# Reading a nanobody interface on an Aeromonas DUF2314 protein

The target was a DUF2314 domain-containing protein from Aeromonas, possibly just one domain of it. Its site was a surface of strands and bordering loops, with exposed hydrophobic side chains beside charged ones.

Target sequence: MKPYKLTNAEEKAAAFPNTFKLPDAEARASLGPGIYAKLGFEPCIENCPTERMWVLVLNRLEGQPYLYEGILKNDPEFFPPEMLSCYDVVHFSPEHILDILRP

Starting nanobody (VHH): EVQLVESGGGVVQPGGSLRLSCAASGFTLSGRAIYWYRQAAGIERELIASIIKDDRKYYVDSVKGRFTISRDNSENTMYLQMNSLRAEDTGLYYCTAEKGLKLGEFFGDADYYWGQGTLVTVSS

The two are predicted to dock like this:
Amino acid sequence: MKPYKLTNAEEKAAAFPNTFKLPDAEARASLGPGIYAKLGFEPCIENCPTERMWVLVLNRLEGQPYLYEGILKNDPEFFPPEMLSCYDVVHFSPEHILDILRP
Amino acid sequence: EVQLVESGGGVVQPGGSLRLSCAASGFTLSGRAIYWYRQAAGIERELIASIIKDDRKYYVDSVKGRFTISRDNSENTMYLQMNSLRAEDTGLYYCTAEKGLKLGEFFGDADYYWGQGTLVTVSS
Repeated sequence: MKPYKLTNAEEKAAAFPNTFKLPDAEARASLGPGIYAKLGFEPCIENCPTERMWVLVLNRLEGQPYLYEGILKNDPEFFPPEMLSCYDVVHFSPEHILDILRP
Repeated sequence: EVQLVESGGGVVQPGGSLRLSCAASGFTLSGRAIYWYRQAAGIERELIASIIKDDRKYYVDSVKGRFTISRDNSENTMYLQMNSLRAEDTGLYYCTAEKGLKLGEFFGDADYYWGQGTLVTVSS
């Protein structure tokens, strides 16, 4: 059971098209190891804000509910360490991606 | 001074093996995530192997079963064993290590120590 939900970036961009701009759907679907994806981490704790943090992609999954597996590369500000810490494994899909960084 | 120094690159025939070493000085590798990247001419740098802090290992599909990443904390050295080499494995191989055990907002290469690279050429 995860202590957070990932923001659905596609839904947010559709709701706020003049404010929210995403990388192309093609780009979000074609990440590989070594690429960074920015995700919104919504705590399952009342009144805690969403944190936008970077995840390093390490693996592309098959037959799974998520397309990508990576590790968190920021220290959360609003999560206790036992709930979410830098280097924790994160599973996500193209609809969760707010931004892409190719180092 | 902090350094990562790769060695072990060279020219090898298809099907051959090489072992790359990466010696760290000025800091310790223990407890850090470590990575190998490669870069072929005209192509973006590619992450190919990782050890993360809980010692899980990750590999890109093109090298799974052929390459093994490892480290020896007592020698402060990381390795890449490359077997069954193919022409497409030709490139400049870099070792990396994360600078800190705890990171704030991440902004790319500045958060890593990088080696200078060692060239691997696979040709018949």

All structures and binding effects described here were predicted by computation, and none was measured. Numbering runs sequentially along each chain and follows no antibody scheme.

At the start, the binder's framework lay against target Pro33 and Gly34, and CDR1 met target Leu56. CDR2 covered a patch including target Leu58, Ile71 and Tyr87, while CDR3 reached target Tyr36, Lys73, Asp75 and Tyr87. Each variant was made from, and compared with, the best design so far, called the template.

## CDR3 and its neighbouring loops

G100L replaced a CDR3 glycine that only brushed target Tyr87. Its predicted classification was affinity-neutral, and the template stayed. The leucine found no lasting partner, and binder Lys102 left target Asp75. Extra hydrophobic surface presumably offered little with nothing to bury it against.

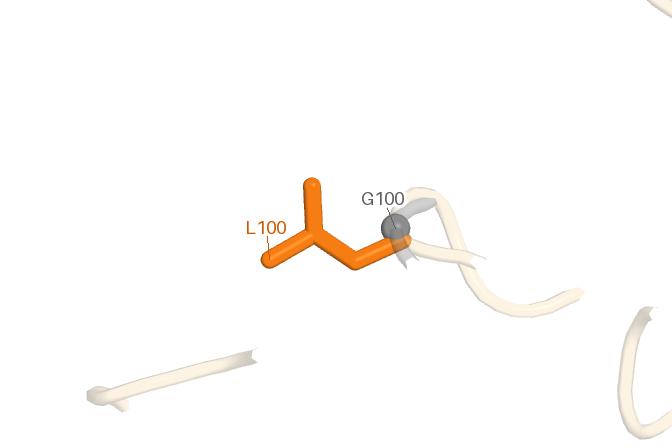
G100L, with no target residue near enough to draw; close-ups show old side chains in gray, new ones in orange and target residues in blue. Throughout, dashed lines are the polar contacts of just the one model drawn; a bond that most other predictions lack is treated as absent in the text.

Y35V/R56T/K102N/F106Q changed all three binder loops. Tyr35 had rested on target Leu56, Arg56 had grazed target Val89, Lys102 had met target Asp75, and Phe106 had lain against target Tyr36 and Lys73. The variant was predicted to bind far less strongly and was dropped. It could not be placed reliably on the target, so its contacts were unknown. Losing two interface aromatics was a plausible cause, though no swap was isolated.

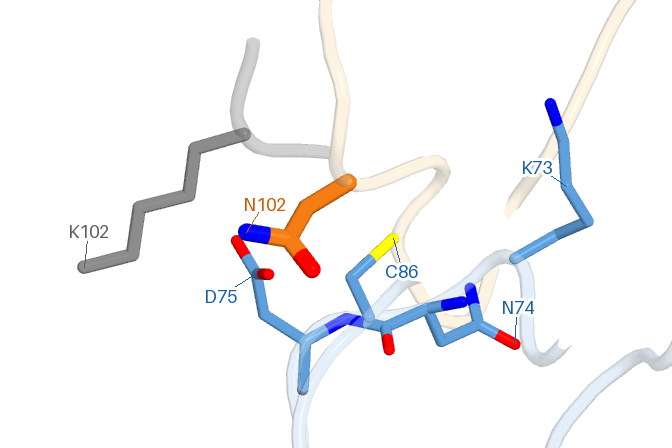
K102N, with the variant laid onto the earlier pose, beside target Lys73, Asn74, Asp75 and Cys86.

F107R exchanged a CDR3 phenylalanine that had no consistent contact with the target. Under this variant, the modelled interaction was favoured, and it became the template. The arginine had no regular partner either, so contacts did not explain the gain. A charged side chain may simply have suited an exposed position better.

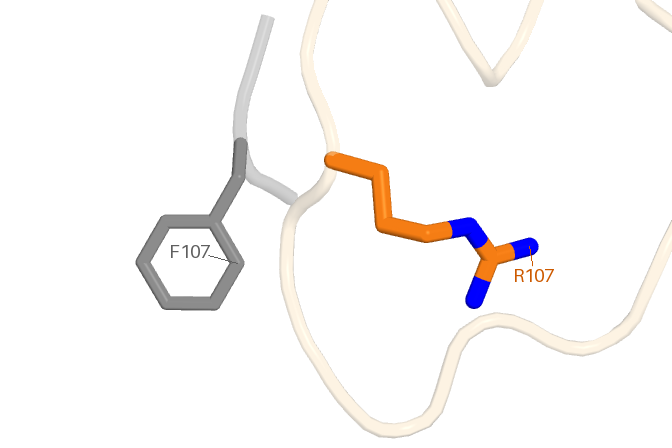
F107R, with no target residue within drawing distance.

K53V/G104L/G108Y/Y112V came next. Binder Lys53 had leaned on target Tyr87, and binder Tyr112 had hydrogen-bonded to target Lys73, while the glycines at 104 and 108 had skimmed target Asn74 and Tyr36, respectively. With these swaps present, the binder's hold was expected to loosen, and they were not kept. In a shifted pose, Val53 still met target Tyr87 and Tyr108 reached target Tyr36 and Pro103, but Leu104 and Val112 lacked partners. The added packing may not have repaid the lost hydrogen bond and glycine flexibility.

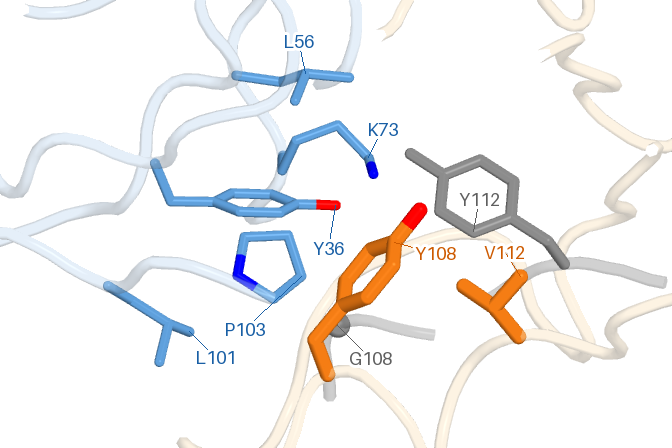
G108Y and Y112V among target Tyr36, Leu56, Lys73, Leu101 and Pro103.

## CDR2 and the strand surface

Y58L altered a CDR2 tyrosine lying across target Leu58, Asn59 and Glu69. Against the template, this variant won on predicted affinity by a wide margin and was carried forward. The binder repositioned, setting its new leucine against target Leu58 and Ile71. Binder Ala33 gained target Tyr87, binder Glu44 met target Ile35, and binder Tyr35 hydrogen-bonded to target Lys73, although some other contacts lapsed. A compact aliphatic side chain probably fitted this aliphatic patch better and let neighbouring loops settle.

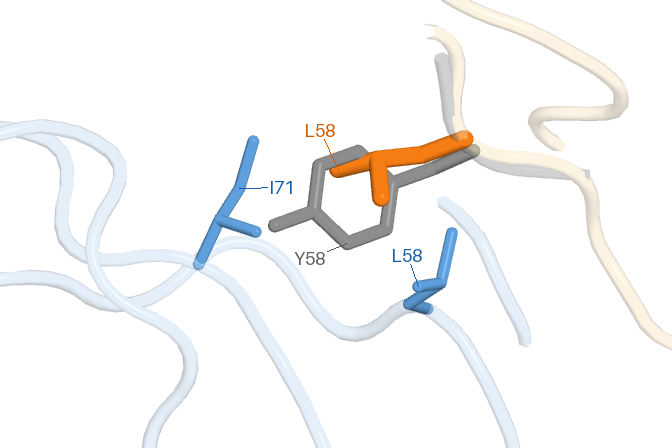
Y58L beside target Leu58 and Ile71, with the old binder laid onto the new pose.

I52W/K53R/L103R/F106H replaced binder Ile52 and Lys53, both on target Tyr87, along with Leu103, on target Asp75, and Phe106, on target Tyr36, Trp54 and Lys73. The computed classification was strongly affinity-reducing, so the template stood. Trp52 reached target Ile71 and Tyr87, and Arg103 formed a salt bridge with target Asp75. However, Arg53 hardly reached target Tyr87, His106 retained only target Trp54, and the binder moved, losing CDR1 packing. That disruption may have outweighed the new contacts.

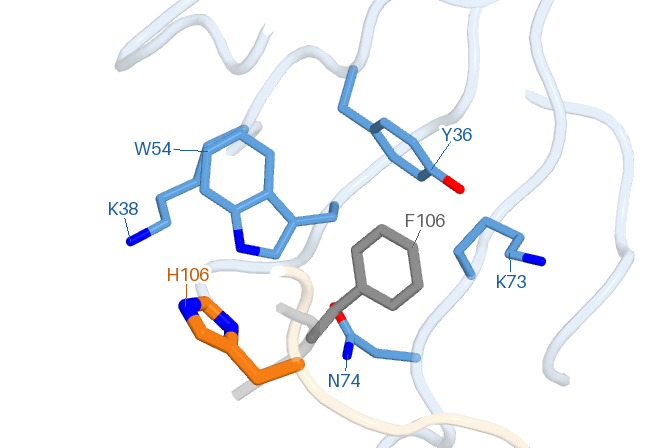
F106H with target Tyr36, Lys38, Trp54, Lys73 and Asn74.

R56K changed a binder arginine that hydrogen-bonded to the backbone of target Tyr87. The variant was predicted to bind about as strongly and was not adopted. The lysine merely grazed target Val89, while binder Tyr59 gained a backbone hydrogen bond with target Asn59. The arginine's bond seemed dispensable or readily offset.

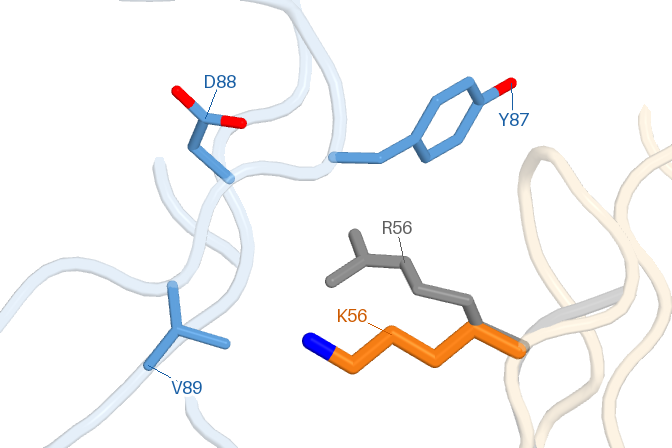
R56K near target Tyr87, Asp88 and Val89.

I52T put a small polar residue in place of the binder isoleucine resting on target Tyr87. Under this variant, the modelled interaction was heavily disfavoured, and it was discarded. Threonine still touched that ring, but framework Glu44 and Arg45 parted from target Ile35 and Pro103. A hydroxyl is costly to bury without a partner, which may explain why keeping the contact was not enough.

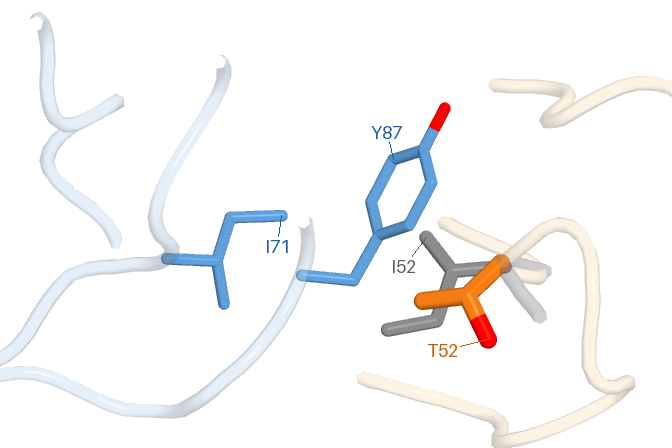
I52T next to target Ile71 and Tyr87.

## Around target Lys73 and its flanks

Y35A removed the CDR1 ring that sat on target Leu56 and hydrogen-bonded to target Lys73. With alanine there, the binder's hold was expected to loosen, and the tyrosine was retained. Alanine kept neither interaction, and nearby binder Ala33 lost target Tyr87. The tyrosine probably mattered because it served both a hydrophobic and a polar partner.

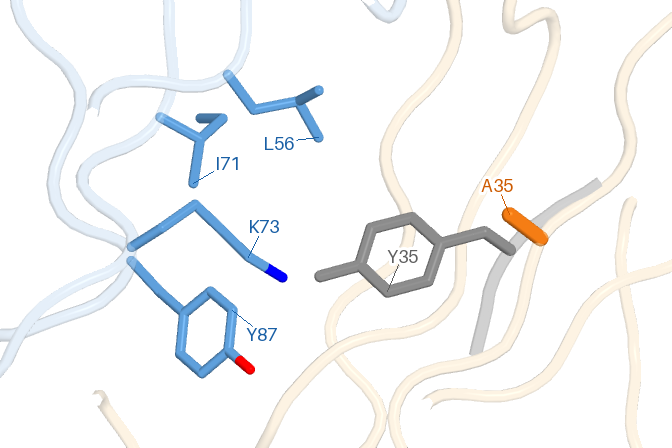
Y35A with target Leu56, Ile71, Lys73 and Tyr87.

E98I replaced the CDR3 glutamate that formed a salt bridge with target Lys73 and both touched and hydrogen-bonded to target Tyr87. Against the template, the variant lost heavily on computed affinity and was set aside. Isoleucine made no persistent contact. The likely cost was leaving the target's amine and hydroxyl without the carboxylate that had linked them.

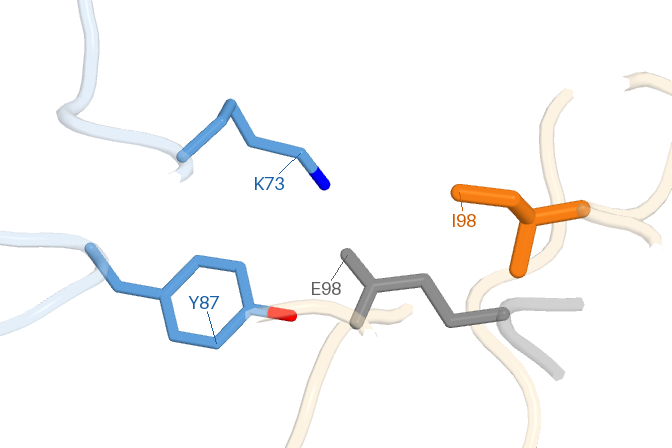
E98I facing target Lys73 and Tyr87.

Y35F/R56A/R107S/G108E removed the binder hydroxyl bonded to target Lys73 and the arginine bonded to the target Tyr87 backbone. It also changed binder Arg107 and Gly108, both at the fringe of target Leu101, with the glycine near target Tyr36 too. The predicted classification was strongly affinity-reducing, and nothing was kept. Glu108 gained a salt bridge with target Lys38, but Phe35 and Ser107 made only glancing contacts and Ala56 none that lasted. Weaker anchoring at position 35 would fit the Y35A result, although any of the swaps could have contributed.

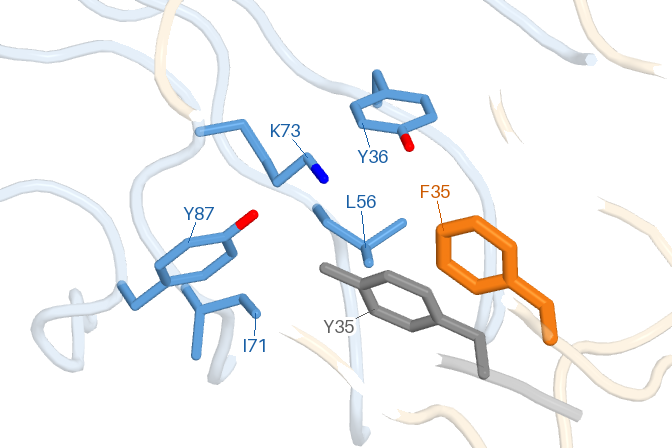
Y35F among target Tyr36, Leu56, Ile71, Lys73 and Tyr87.

Y59N changed a CDR2 tyrosine in faint contact with target Leu58 and Asn59. The variant was predicted to bind about equally well, leaving the template unchanged. The new asparagine brushed target Asn59, and binder Glu46 picked up target Pro33. The ring had apparently contributed little.

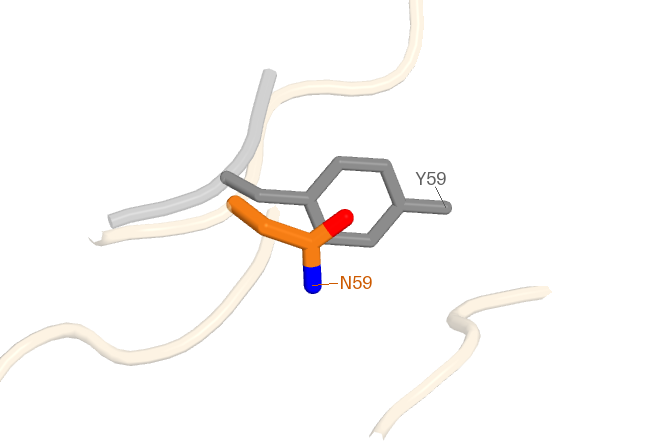
Y59N, with no target residue close enough to appear.

R56K/E98D/E105D/Y112Q altered a set of polar contacts. Binder Arg56 had bonded to the target Tyr87 backbone, Glu98 to target Lys73 and Tyr87, Glu105 to target Lys38, and Tyr112 to target Tyr36 and Lys73. Under this variant, the modelled interaction was favoured, and all four swaps entered the template.

The shorter Asp98 preserved the salt bridge and hydrogen bond, whereas the other new side chains contacted the target weakly at most. Elsewhere, binder Lys53 gained a salt bridge with target Asp88, binder Leu47 reached target Leu58, and binder Leu58 reached target Val89. The benefit may have come from better overall seating, but no single swap could be credited.

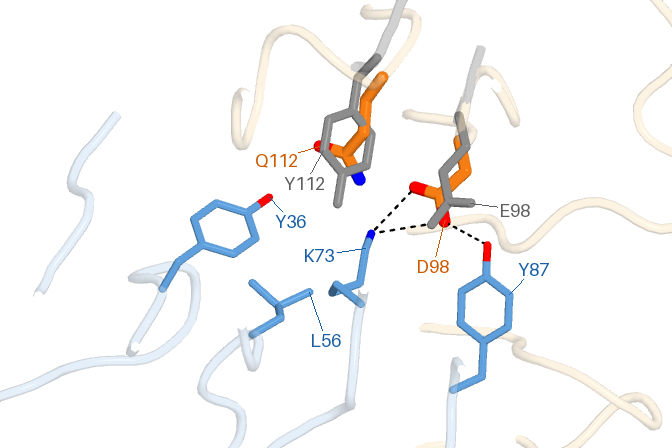
E98D and Y112Q with target Tyr36, Leu56, Lys73 and Tyr87.

## The neighbourhood of target Tyr87

I52F enlarged the binder residue lying against target Ile71 and Tyr87. With phenylalanine present, the binder's grip was expected to hold, and the template stayed. The ring kept both partners. Binder Lys56 gained a hydrogen bond to the target Tyr87 backbone, while binder Lys53 lost target Tyr87 and Asp88, suggesting a roughly even trade.

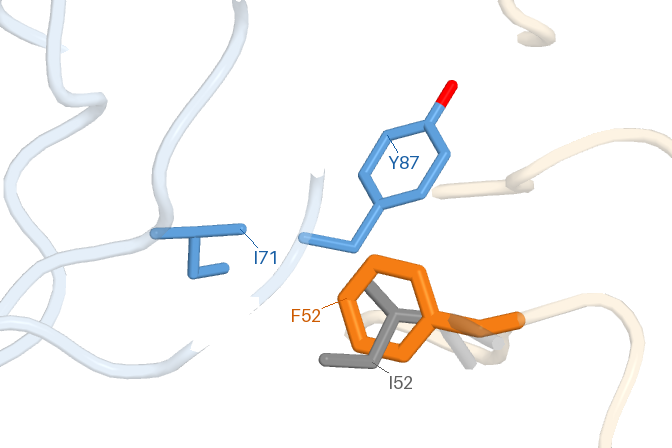
I52F beside target Ile71 and Tyr87.

D98E/K102D/D109G/Q112N redistributed charge in CDR3. Binder Asp98 had engaged target Lys73 and Tyr87, Lys102 had paired with target Asp75, Asp109 had met target Tyr36 and Pro103, and Gln112 had skimmed target Tyr36 and Lys73. Against the template, the variant lost on predicted affinity and was dropped. In a changed pose, Glu98 and Asp102 both paired with target Lys73, and Asp102 took over the bond to target Tyr87. Gly109 and Asn112 offered little contact, and binder Tyr35 left target Leu56. Crowding acids around one lysine while giving up other anchors may have been responsible.

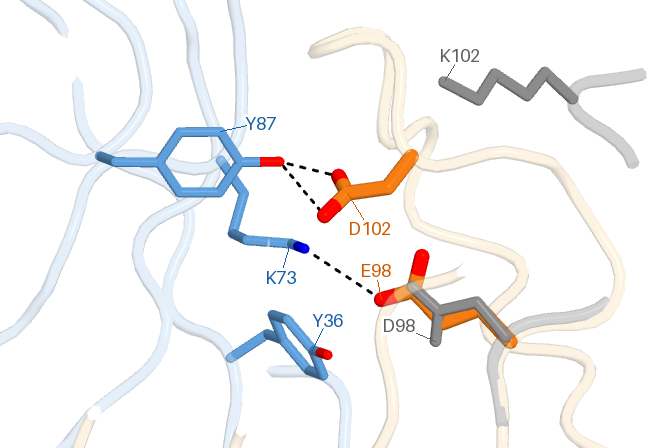
D98E and K102D near target Tyr36, Lys73 and Tyr87, with the old binder laid onto the new pose.

I52V trimmed the binder isoleucine spanning target Ile71 and Tyr87. Its computed classification was affinity-neutral, so isoleucine remained. Valine kept only target Tyr87, and binder Leu58 slipped off target Leu58. Valine and threonine are similar in shape, so polarity seemed a likelier problem than size for I52T, although that swap was made on an earlier template.

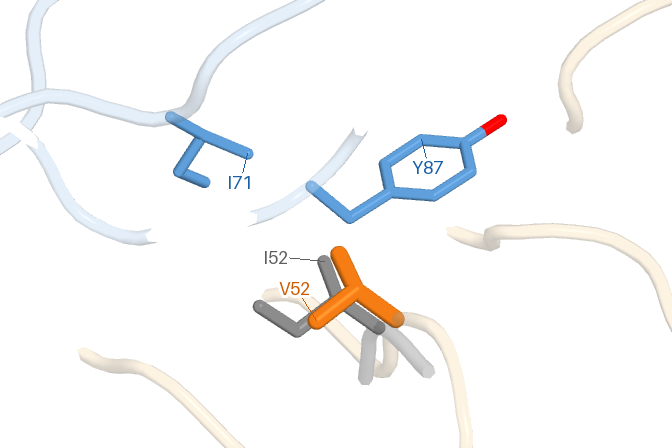
I52V with target Ile71 and Tyr87.

K53N replaced the binder lysine that lay along target Tyr87 and paired with target Asp88. The variant was predicted to bind less strongly and was not kept. Asparagine only skirted target Cys86 and Tyr87, while binder Ile52 and Leu58 lost target Ile71 and Val89, respectively. Lysine probably supplied a useful combination of a flexible hydrocarbon stem for the ring and a charged tip for the acid.

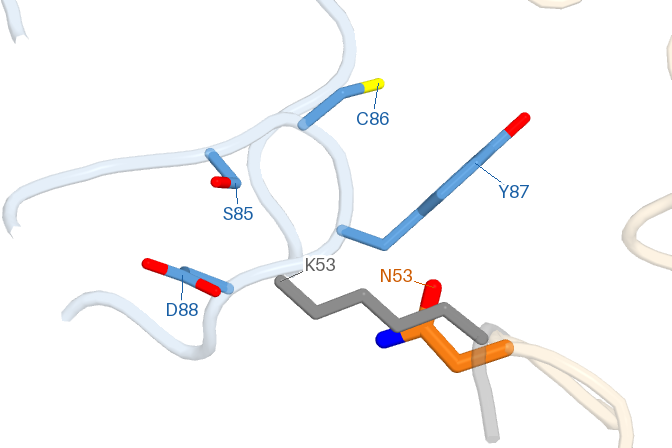
K53N alongside target Ser85, Cys86, Tyr87 and Asp88.

## Facing target Leu56 and Tyr36

S50F placed a large ring where a CDR2 serine had lightly contacted target Ile71. With this swap present, the binder's hold was expected to loosen greatly, and serine stayed. The phenylalanine landed on target Leu56 and the binder moved, with its Tyr35 losing that same leucine, its Ala33 losing target Tyr87 and its Leu47 losing target Leu58. Despite new framework contacts, the ring seemed to act as a wedge.

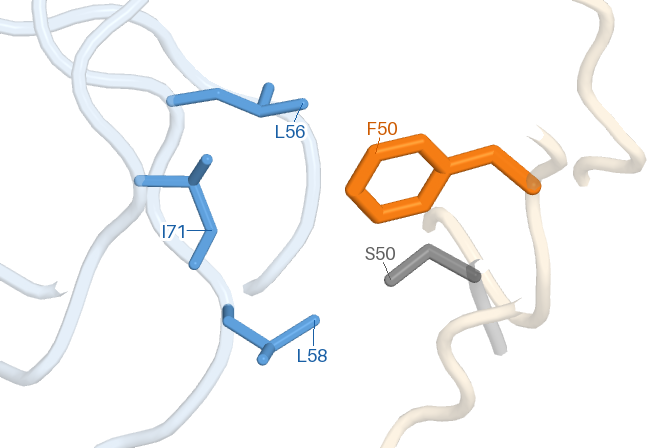
S50F among target Leu56, Leu58 and Ile71.

Q112R changed the CDR3 glutamine at the edge of target Tyr36 and Lys73. Against the template, the variant lost on modelled affinity and was passed over. Arginine hydrogen-bonded to target Tyr36, and CDR3 gained backbone hydrogen bonds with target Asn74 and Asp75, but binder Leu58 lost target Val89. These contacts did not clearly explain the result, though repulsion from target Lys73 was possible.

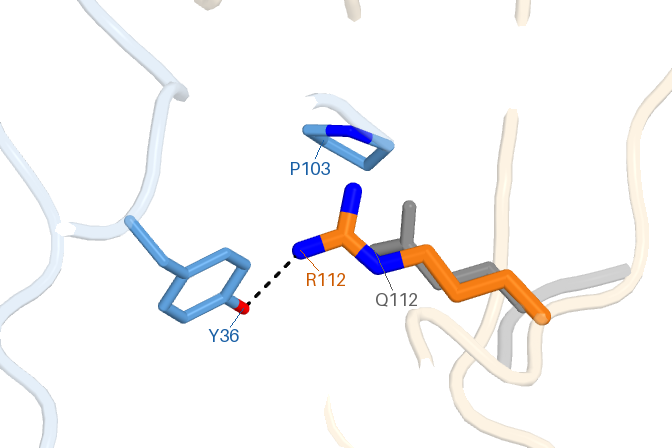
Q112R near target Tyr36 and Pro103, with the old binder laid onto the new pose.

## The whole interface

The best design combined F107R, Y58L and R56K/E98D/E105D/Y112Q. Its predicted binding was far better than that of the start, and its interface was modelled with confidence.

Final sequence: EVQLVESGGGVVQPGGSLRLSCAASGFTLSGRAIYWYRQAAGIERELIASIIKDDKKLYVDSVKGRFTISRDNSENTMYLQMNSLRAEDTGLYYCTADKGLKLGDFRGDADQYWGQGTLVTVSS

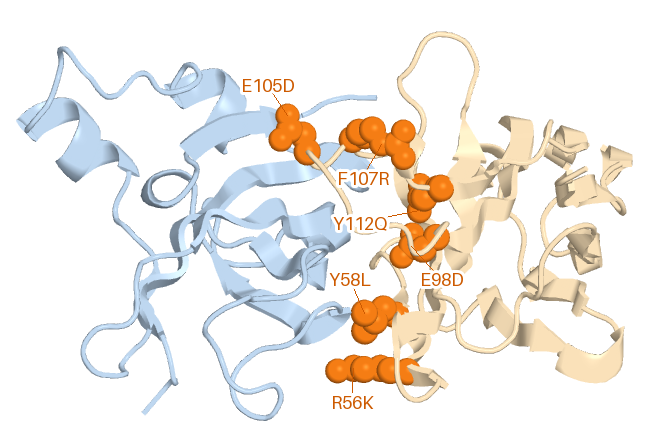
The final complex, with the target pale blue, the binder pale orange and side chains that differ from the start as orange spheres.

On the target's strands, the predictions favoured well-fitted hydrophobic packing. The clearest case was leucine at binder position 58, against target Leu58, Ile71 and Val89, with framework Leu47 and Val60 alongside. Binder position 52 accepted isoleucine, valine or phenylalanine, while position 50 did much better with small serine than with a ring.

Around target Lys73 and Tyr87, the predictions favoured a binder with an acid at 98, tyrosine at 35 and lysine at 53. Binder Lys102, Phe106 and Asp109 extended the interface to target Asp75, Trp54 and Tyr36, though none was tested alone. Binder positions 56, 59 and 100 tolerated the single swaps tried, and 107 did better as arginine than as phenylalanine.

The changes to avoid, by these predictions, were bulk at binder position 50, a polar residue at 52, loss of the charge at 53 or 98, removal of the tyrosine at 35, and arginine at 112.